The target is a DUF982 domain-containing protein from Phyllobacterium: MDDLKFPNVPILGPRSGEHRLINSVNAALAFMLEHWLGETGPKRQIALDALESAIAGNVSAEDARTAFLYAADEAGILEPLDNRRAPA

The starting antibody Fv, numbered sequentially along each chain: VH: QVQLVQSGAEVKKPGASVKVSCKASGYTFTKGEMHWVRQAPGQGLEWMGYINPYNGNTNYHQNFKDRVTMTRDTSISTAYMELSRLRSDDTAVYYCARYVFTRKSPFPFDPWGQGTTVTVSS VL: DIVMSQSPSSLSASVGDRVTITCKSSQSVYFSFFGRNELAWYQQKPGKSPKLLIYWASKLESGVPDRFSGSGSGTDFTLTISSLQPEDFATYYCQQNKGDYTFGQGTKLEIK

Here is the predicted structure of the unmutated complex.
Amino acid sequence: MDDLKFPNVPILGPRSGEHRLINSVNAALAFMLEHWLGETGPKRQIALDALESAIAGNVSAEDARTAFLYAADEAGILEPLDNRRAPA
Amino acid sequence: QVQLVQSGAEVKKPGASVKVSCKASGYTFTKGEMHWVRQAPGQGLEWMGYINPYNGNTNYHQNFKDRVTMTRDTSISTAYMELSRLRSDDTAVYYCARYVFTRKSPFPFDPWGQGTTVTVSS
Amino acid sequence: DIVMSQSPSSLSASVGDRVTITCKSSQSVYFSFFGRNELAWYQQKPGKSPKLLIYWASKLESGVPDRFSGSGSGTDFTLTISSLQPEDFATYYCQQNKGDYTFGQGTKLEIK
Repeated sequence: MDDLKFPNVPILGPRSGEHRLINSVNAALAFMLEHWLGETGPKRQIALDALESAIAGNVSAEDARTAFLYAADEAGILEPLDNRRAPA
Repeated sequence: QVQLVQSGAEVKKPGASVKVSCKASGYTFTKGEMHWVRQAPGQGLEWMGYINPYNGNTNYHQNFKDRVTMTRDTSISTAYMELSRLRSDDTAVYYCARYVFTRKSPFPFDPWGQGTTVTVSS
Repeated sequence: DIVMSQSPSSLSASVGDRVTITCKSSQSVYFSFFGRNELAWYQQKPGKSPKLLIYWASKLESGVPDRFSGSGSGTDFTLTISSLQPEDFATYYCQQNKGDYTFGQGTKLEIK
């Protein structure tokens, strides 16, 4: 079980005006390692740890997604407002 | 029931080190982060940092970064906090506290250990 | 760091009184994605570890009496005890979980 799906997380894309939908643990982890352009704070390491723990089966994909959302919000790269209803 | 049991009180001289243990039970130790918070006499709560027990990764508050070491032993579900080069103003109660992200409740600290009093005096 | 400021630092009150304690953050603790404020209240009695009372600014933790309530949004928050009981004399802390994990300096509630 190498990729755990979760509801879309809308992230500012690498190009101006583009948006990226992240919907799995592996996609979130790859994004954090390769494309993280936002401000770094304590939530970033927590999210990396949660995503790795989810791959190992120690944390659910939903809980890892929550950690990723908090890191993205801290970094200022989470899309505002148009996501209030999305992940459930 | 989820429980965190800490090691007993310590009396130290300035310049020494202290290592406090926190044994977890009632949950899978690797599924939550272990945070450390201290409280000086008559003062508020001060966050020190955390360890992820699954991989051993740590994140320390800037004020403790060069004196604190957090470790764990997953075989006995125990986290450790070591503070070196102790000063009299390190006299405090040291707490471990579990932090788990959930969709329902991503608040960081439940439960807390009972606290370990560390007294630093000459 | 998001700085948390509580007021008052201490408060004397009698059993049966209504008490309010305020907490102000230096930055908004509102998380728009979830539509909630990342603000918790803890109770601490002498010699004991803190106990969670309220999370998300206004949601009571299981087993907490409903005389406790939390309110506020963004940067300004209030803990209210509607009718003090003898067991409520303690120190109260707010804490934010939007950024790093900072606490208010505490409010000591004493018997008058």

All structures and binding outcomes here are computed predictions, not laboratory measurements.

## Mutant 1

Is VH p.Glu33Tyr with VH p.Arg103His worth synthesizing for tighter binding?

Result: Likely yes; predicted binding improves. VH Tyr33 still packs on target Ile46 and replaces a like-charge encounter with target Asp49 with a hydrogen bond. VH His103 trades a salt bridge to target Glu62 for hydrogen bonds to Glu62 and Asp63 and packing on Thr66. Either edit could be responsible, and both enter the parent sequence.

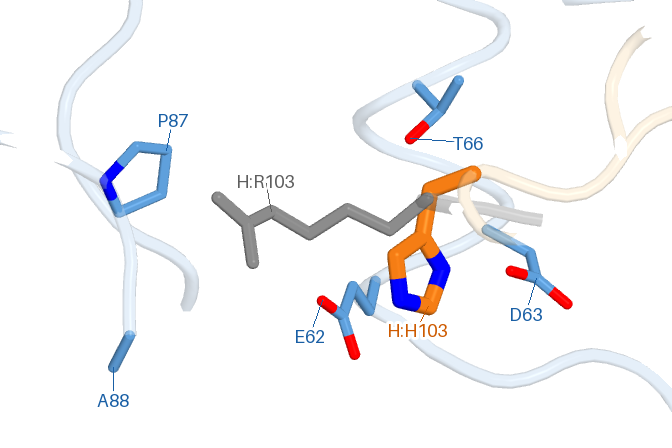
VH p.Arg103His with target Glu62, Asp63 and Thr66, showing the old side chain in gray, the new in orange and target residues in blue. Each close-up shows one of several predicted models, with close polar atoms joined by dashes; the description keeps to bonds found in a majority of the models.

## Mutant 2

Do VH p.Tyr33Lys and p.Asn59Met, with VL p.Phe31Leu and p.Asn97Trp, make a weaker binder?

Result: Yes, far weaker in the prediction. VH Lys33 loses the tyrosine's hold on target Ile46 and Asp49, VL Leu31 loses target Leu69 and Leu78, and VL Trp97 keeps only a backbone hydrogen bond to target Lys43. VH Met59 adds packing on target Gln45. No single edit can be blamed.

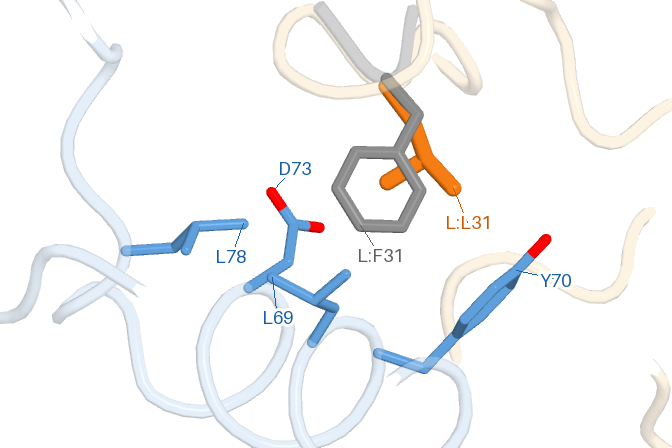
VL p.Phe31Leu with target Leu69, Tyr70, Asp73 and Leu78.

## Mutant 3

How would VL p.Gly99Asn change engagement with the target?

Result: Modelled engagement is essentially unchanged. Both residues only graze target Lys43 and Glu74, so the added amide seems to have little to do. The parent sequence stays.

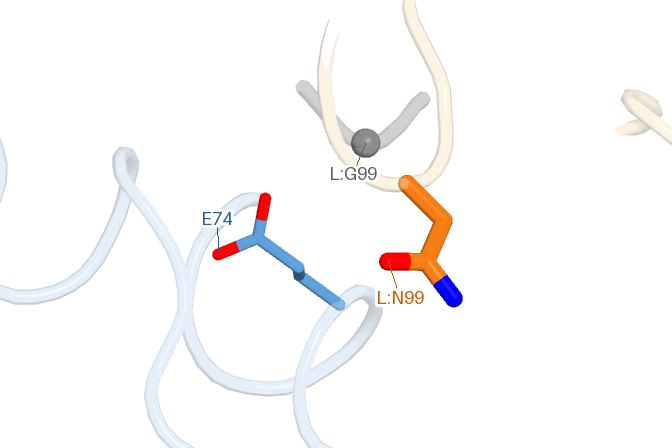
VL p.Gly99Asn with target Glu74.

## Mutant 4

Suppose someone swaps in VL p.Phe31Asn. Is that an upgrade?

Result: No, the prediction is more of a wash. Asparagine still packs on target Asp73 but leaves Leu69, Tyr70 and Leu78, suggesting that the ring's broad contact is dispensable. The edit is not kept.

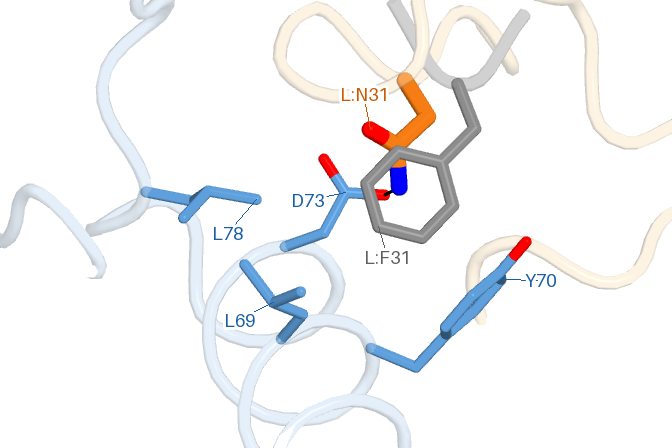
VL p.Phe31Asn with target Leu69, Tyr70, Asp73 and Leu78.

## Mutant 5

Does VH p.Asn55Arg retain less affinity than the parent sequence?

Result: Yes, it is predicted to retain less. This CDR-H2 residue exchanges a hydrogen bond to target Asp49 for a salt bridge to target Glu52. A short amide at Asp49 may be worth more than an ion pair made by a long, flexible side chain.

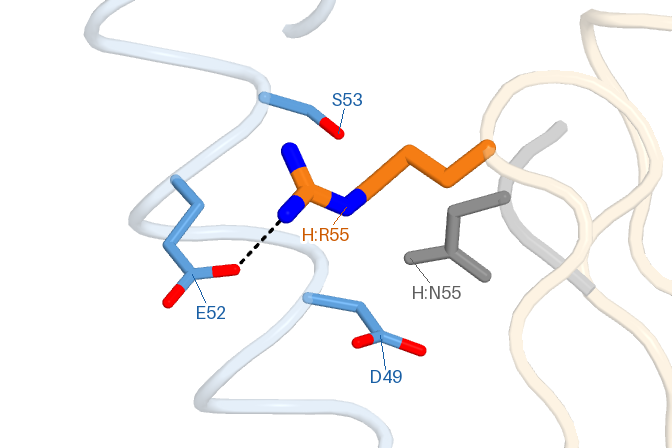
VH p.Asn55Arg with target Asp49, Glu52 and Ser53.

## Mutant 6

Is VL p.Phe31Met with VL p.Lys98Thr worth making for tighter binding?

Result: No, it is expected to bind worse. VL Met31 packs only on target Asp73, and VL Thr98 loses the salt bridge to that residue. Since mutant 4 tolerates the same packing loss, the missing charge is the likelier cause.

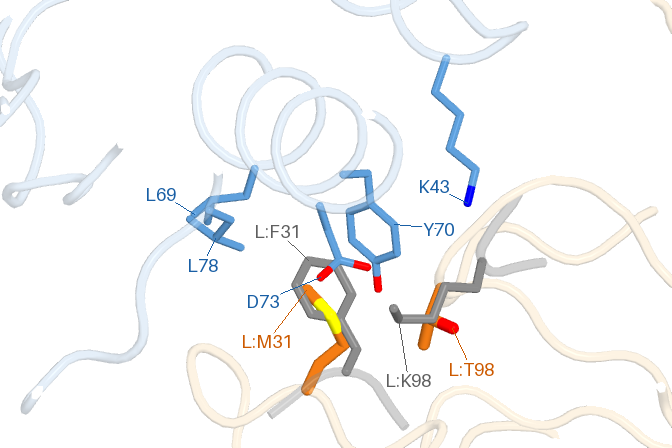
VL p.Phe31Met and p.Lys98Thr with target Lys43, Leu69, Tyr70, Asp73 and Leu78.

## Mutant 7

Might VL p.Asp100Ser make this a weaker binder?

Result: No, it is predicted to be stronger, in fact. Serine loosens contact with target Pro42, while VH Pro106 regains packing on target Tyr70 and some hydrogen bonds elsewhere disappear. These contacts do not readily explain the gain, though removing a negative charge near target Glu74 may help. The edit joins the parent sequence.

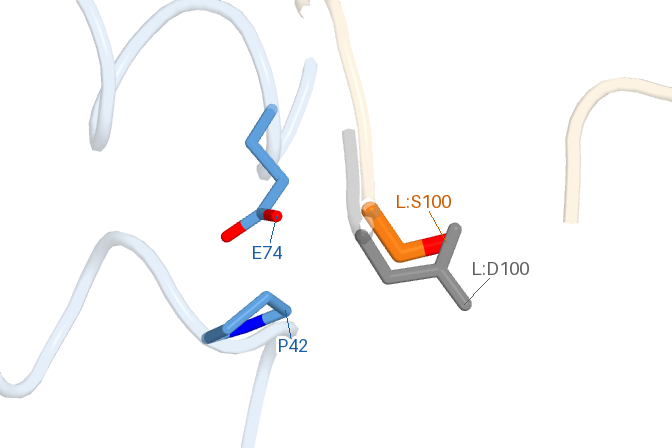
VL p.Asp100Ser with target Pro42 and Glu74.

## Mutant 8

How would VH p.Lys104Glu with VL p.Phe33Leu change engagement?

Result: The pair weakens modelled engagement. VL Leu33 keeps target Leu69 and Leu78 but no longer reaches Pro10, Arg65 or Leu81, suggesting that this largely hydrophobic patch suits a broad ring. VH position 104 makes no lasting contact either way, though its charge reversal could contribute.

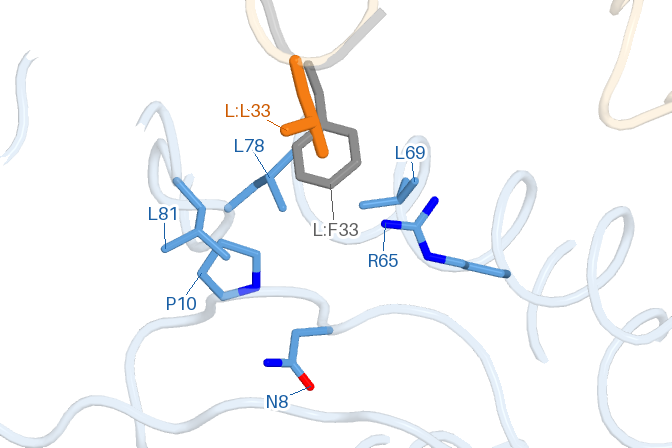
VL p.Phe33Leu with target Pro10, Arg65, Leu69, Leu78 and Leu81.

## Mutant 9

Suppose VH p.Phe101Asn and VL p.Tyr101Gln go in together. Is that an upgrade?

Result: No, a large predicted downgrade. In the parent sequence, VH Phe101 lies against target Ile46, Thr66, Ala67 and Tyr70, and VL Tyr101 against target Pro42. Polar amides probably replace these rings poorly, but the mutant cannot be placed reliably, so its contacts are unknown.

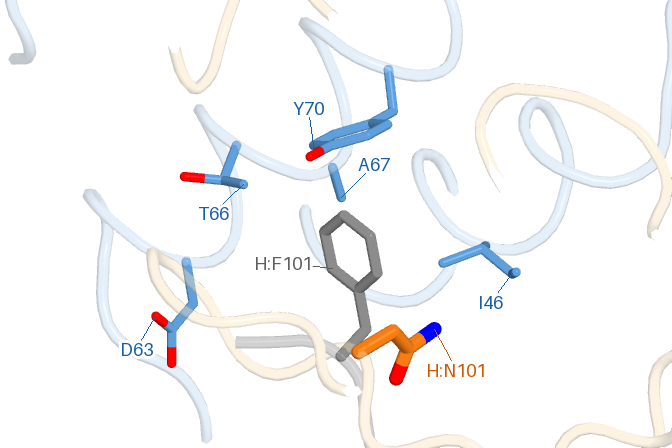
VH p.Phe101Asn, laid onto the parent sequence's pose, with target Ile46, Thr66, Ala67 and Tyr70.

## Mutant 10

Does VL p.Glu38Asp with VL p.Lys59Thr retain less affinity than the parent sequence?

Result: Yes, computed affinity falls. VL Asp38 preserves the hydrogen bond and packing with target Tyr70, and VL position 59 has no stable contact before or after. VL Gly99 loses a backbone hydrogen bond to target Lys43, but the contacts otherwise explain little.

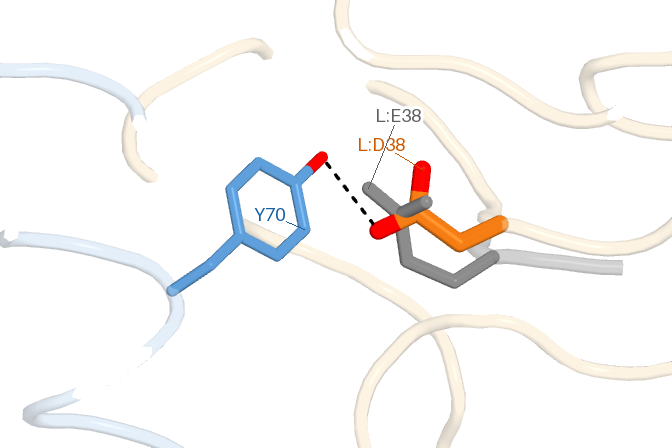
VL p.Glu38Asp with target Tyr70.

## Mutant 11

Would VH p.Asn59Gly with VL p.Phe31Leu be worth synthesizing?

Result: No, predicted binding is worse. VH Gly59 has no side chain to rest on target Pro42, and VH Tyr50 also lets go of that proline. VL Leu31 again loses target Leu69 and Leu78. Given mutant 4, the disturbance around the proline is a plausible cause.

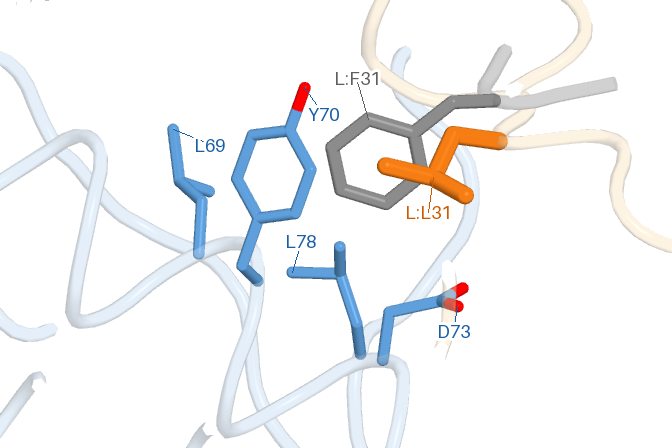
VL p.Phe31Leu with target Leu69, Tyr70, Asp73 and Leu78.

## Mutant 12

Do VH p.Met34Ile, p.Tyr50Phe and p.Thr58Asn, with VL p.Gly99Ser, weaken the binder?

Result: No, they are predicted to strengthen it. VH Phe50 gives up a hydrogen bond to the backbone of target Pro42 but packs on Gln45 as well as Pro42 and Ile46. VL Ser99 loses a backbone hydrogen bond to target Lys43, while VL Ser100 gains one to target Glu74. VH Asn58 only brushes target Gln45, and VH Ile34 makes no lasting contact. The credit cannot be divided, and all four edits enter the parent sequence.

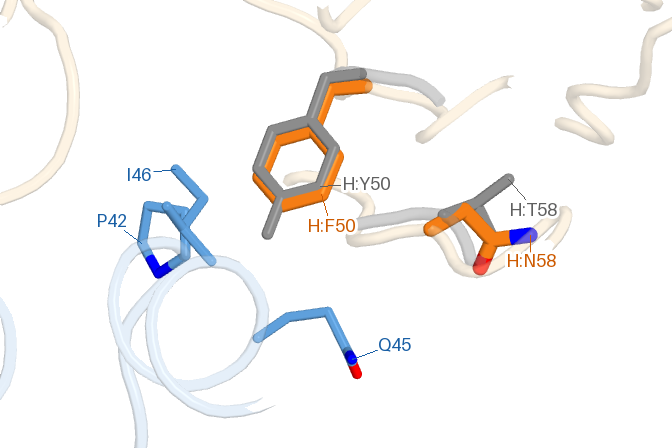
VH p.Tyr50Phe and p.Thr58Asn with target Pro42, Gln45 and Ile46.

## Mutant 13

What would VH p.Pro53Gly do to engagement?

Result: It leaves predicted engagement about the same. Neither residue holds on to the target, and the presumably looser CDR-H2 seems tolerated, although VH Phe101 loses packing on target Tyr70. The parent sequence keeps proline.

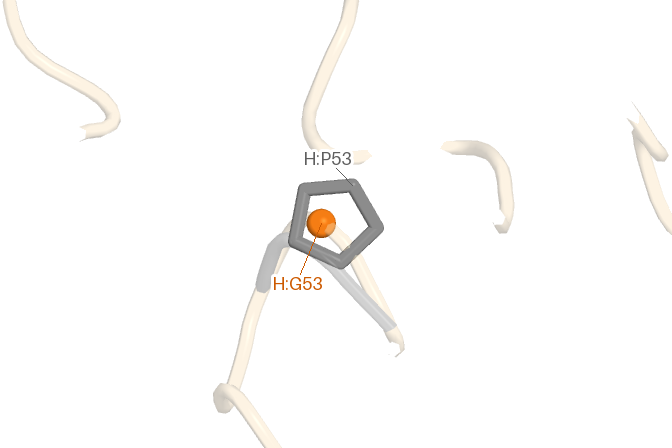
VH p.Pro53Gly, with no target residue near enough to draw.

## Mutant 14

Suppose someone introduces VH p.Thr102Leu and VL p.Glu38Asp. Is that an upgrade?

Result: No, a predicted downgrade. VL Asp38 loses target Tyr70 and sits near the like charge of target Asp73. VH position 102 still only skims target Asp63, but VH His103 loses its hydrogen bonds there. Both mutants carrying VL Asp38 fare worse, which casts suspicion on the shorter acid without isolating it.

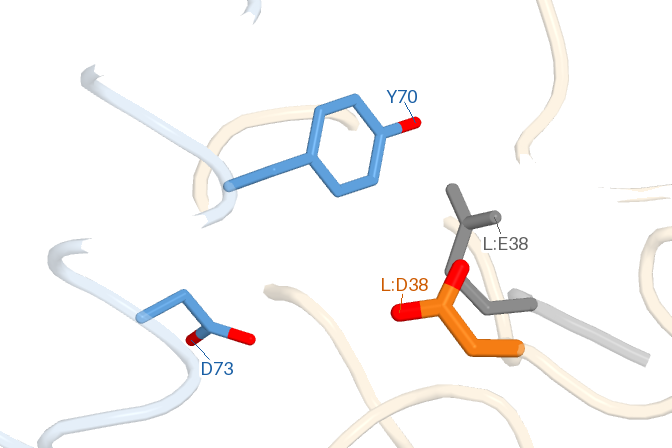
VL p.Glu38Asp with target Tyr70 and Asp73.

## Mutant 15

Do VH p.Thr102Ile and p.Pro106Leu, with VL p.Phe31Leu and p.Ser100Lys, leave less affinity than the parent sequence has?

Result: Yes, expected affinity is lower. VL Lys100 swaps a backbone hydrogen bond to target Glu74 for a salt bridge to Glu39, and VH Leu106 adds packing on target Lys43. Meanwhile VL Leu31 loses target Leu69 and Leu78, VH Ile102 drifts from target Asp63, and VH His103 loses part of its grip. The new contacts apparently do not compensate.

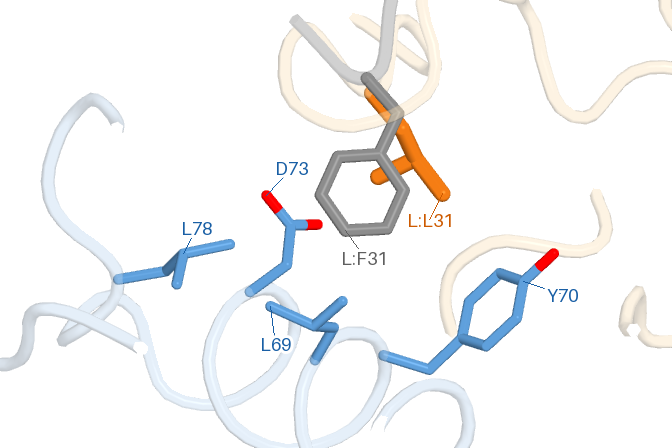
VL p.Phe31Leu with target Leu69, Tyr70, Asp73 and Leu78.

## Mutant 16

Is a mutant combining VH p.Tyr33Met and p.His103Arg with VL p.Lys98Ala and p.Ser100Glu worth making?

Result: No, it is predicted to bind far worse. VH Met33 keeps target Ile46 but loses Asp49. VH Arg103 restores the salt bridge to target Glu62 at the expense of Thr66 packing and a side-chain hydrogen bond to Asp63. VL Ala98 loses its bridge to target Asp73, and VL Glu100 keeps its contacts but returns an acid near target Glu74. Several costs probably add up.

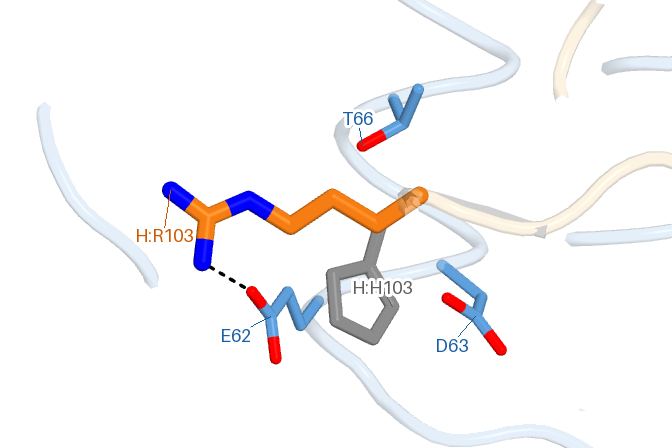
VH p.His103Arg with target Glu62, Asp63 and Thr66.

## Mutant 17

Might VH p.Thr102Leu with VL p.Lys98Arg make a weaker binder?

Result: Not weaker, just about equivalent in the prediction. VL Arg98 preserves the salt bridge to target Asp73, suggesting that either positive side chain serves. VH Leu102 again only skims target Asp63, and its apparent tolerance points further toward VL Asp38 in mutant 14. Neither edit is kept.

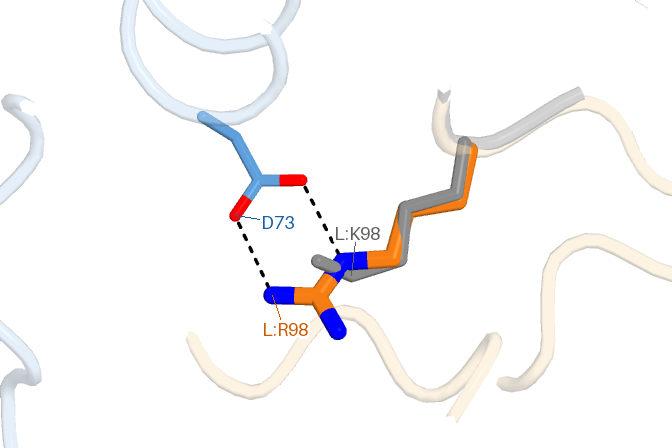
VL p.Lys98Arg with target Asp73.

## What the predictions favor

The best design overall is mutant 12: VH: QVQLVQSGAEVKKPGASVKVSCKASGYTFTKGYIHWVRQAPGQGLEWMGFINPYNGNNNYHQNFKDRVTMTRDTSISTAYMELSRLRSDDTAVYYCARYVFTHKSPFPFDPWGQGTTVTVSS VL: DIVMSQSPSSLSASVGDRVTITCKSSQSVYFSFFGRNELAWYQQKPGKSPKLLIYWASKLESGVPDRFSGSGSGTDFTLTISSLQPEDFATYYCQQNKSSYTFGQGTKLEIK

It carries VH p.Glu33Tyr, p.Met34Ile, p.Tyr50Phe, p.Thr58Asn and p.Arg103His, with VL p.Gly99Ser and p.Asp100Ser. Its predicted binding is far better than the starting design's, with moderate confidence in the modelled interface.

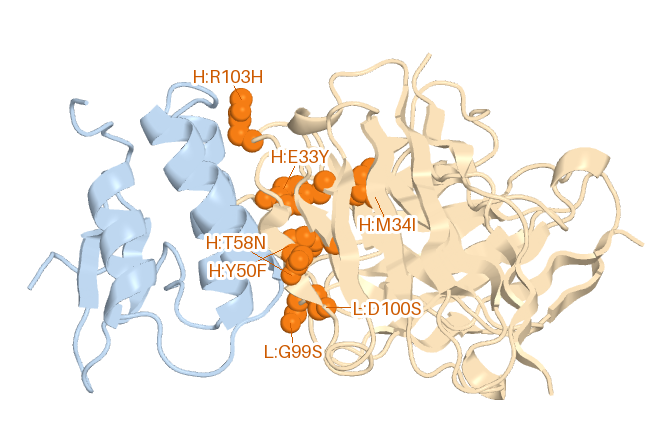
The final complex, with the target pale blue, the binder pale orange and side chains that differ from the start as orange spheres.

The predictions favor aromatic rings against this largely helical site: VH Phe50 at target Pro42 and Ile46, VH Phe101 at target Ile46 and Tyr70, and VL Phe33 and Phe34 around target Leu69. VL Phe31, despite its wide contact, can give way to asparagine.

Around the target's acids, they favor neutral hydrogen-bonding groups: VH Tyr33 and Asn55 at target Asp49, VH His103 at target Asp63, and a small VL Ser100 near target Glu74. Target Asp73 suits lysine or arginine at VL position 98, and target Tyr70 seems to prefer the reach of VL Glu38.

They disfavor an acid at VL position 100 and arginine at VH position 55. On the less certain evidence of combined edits, they also disfavor an acid at VH position 33, shortening VL Glu38, removing the charge at VL position 98, and replacing both position 101 rings with amides.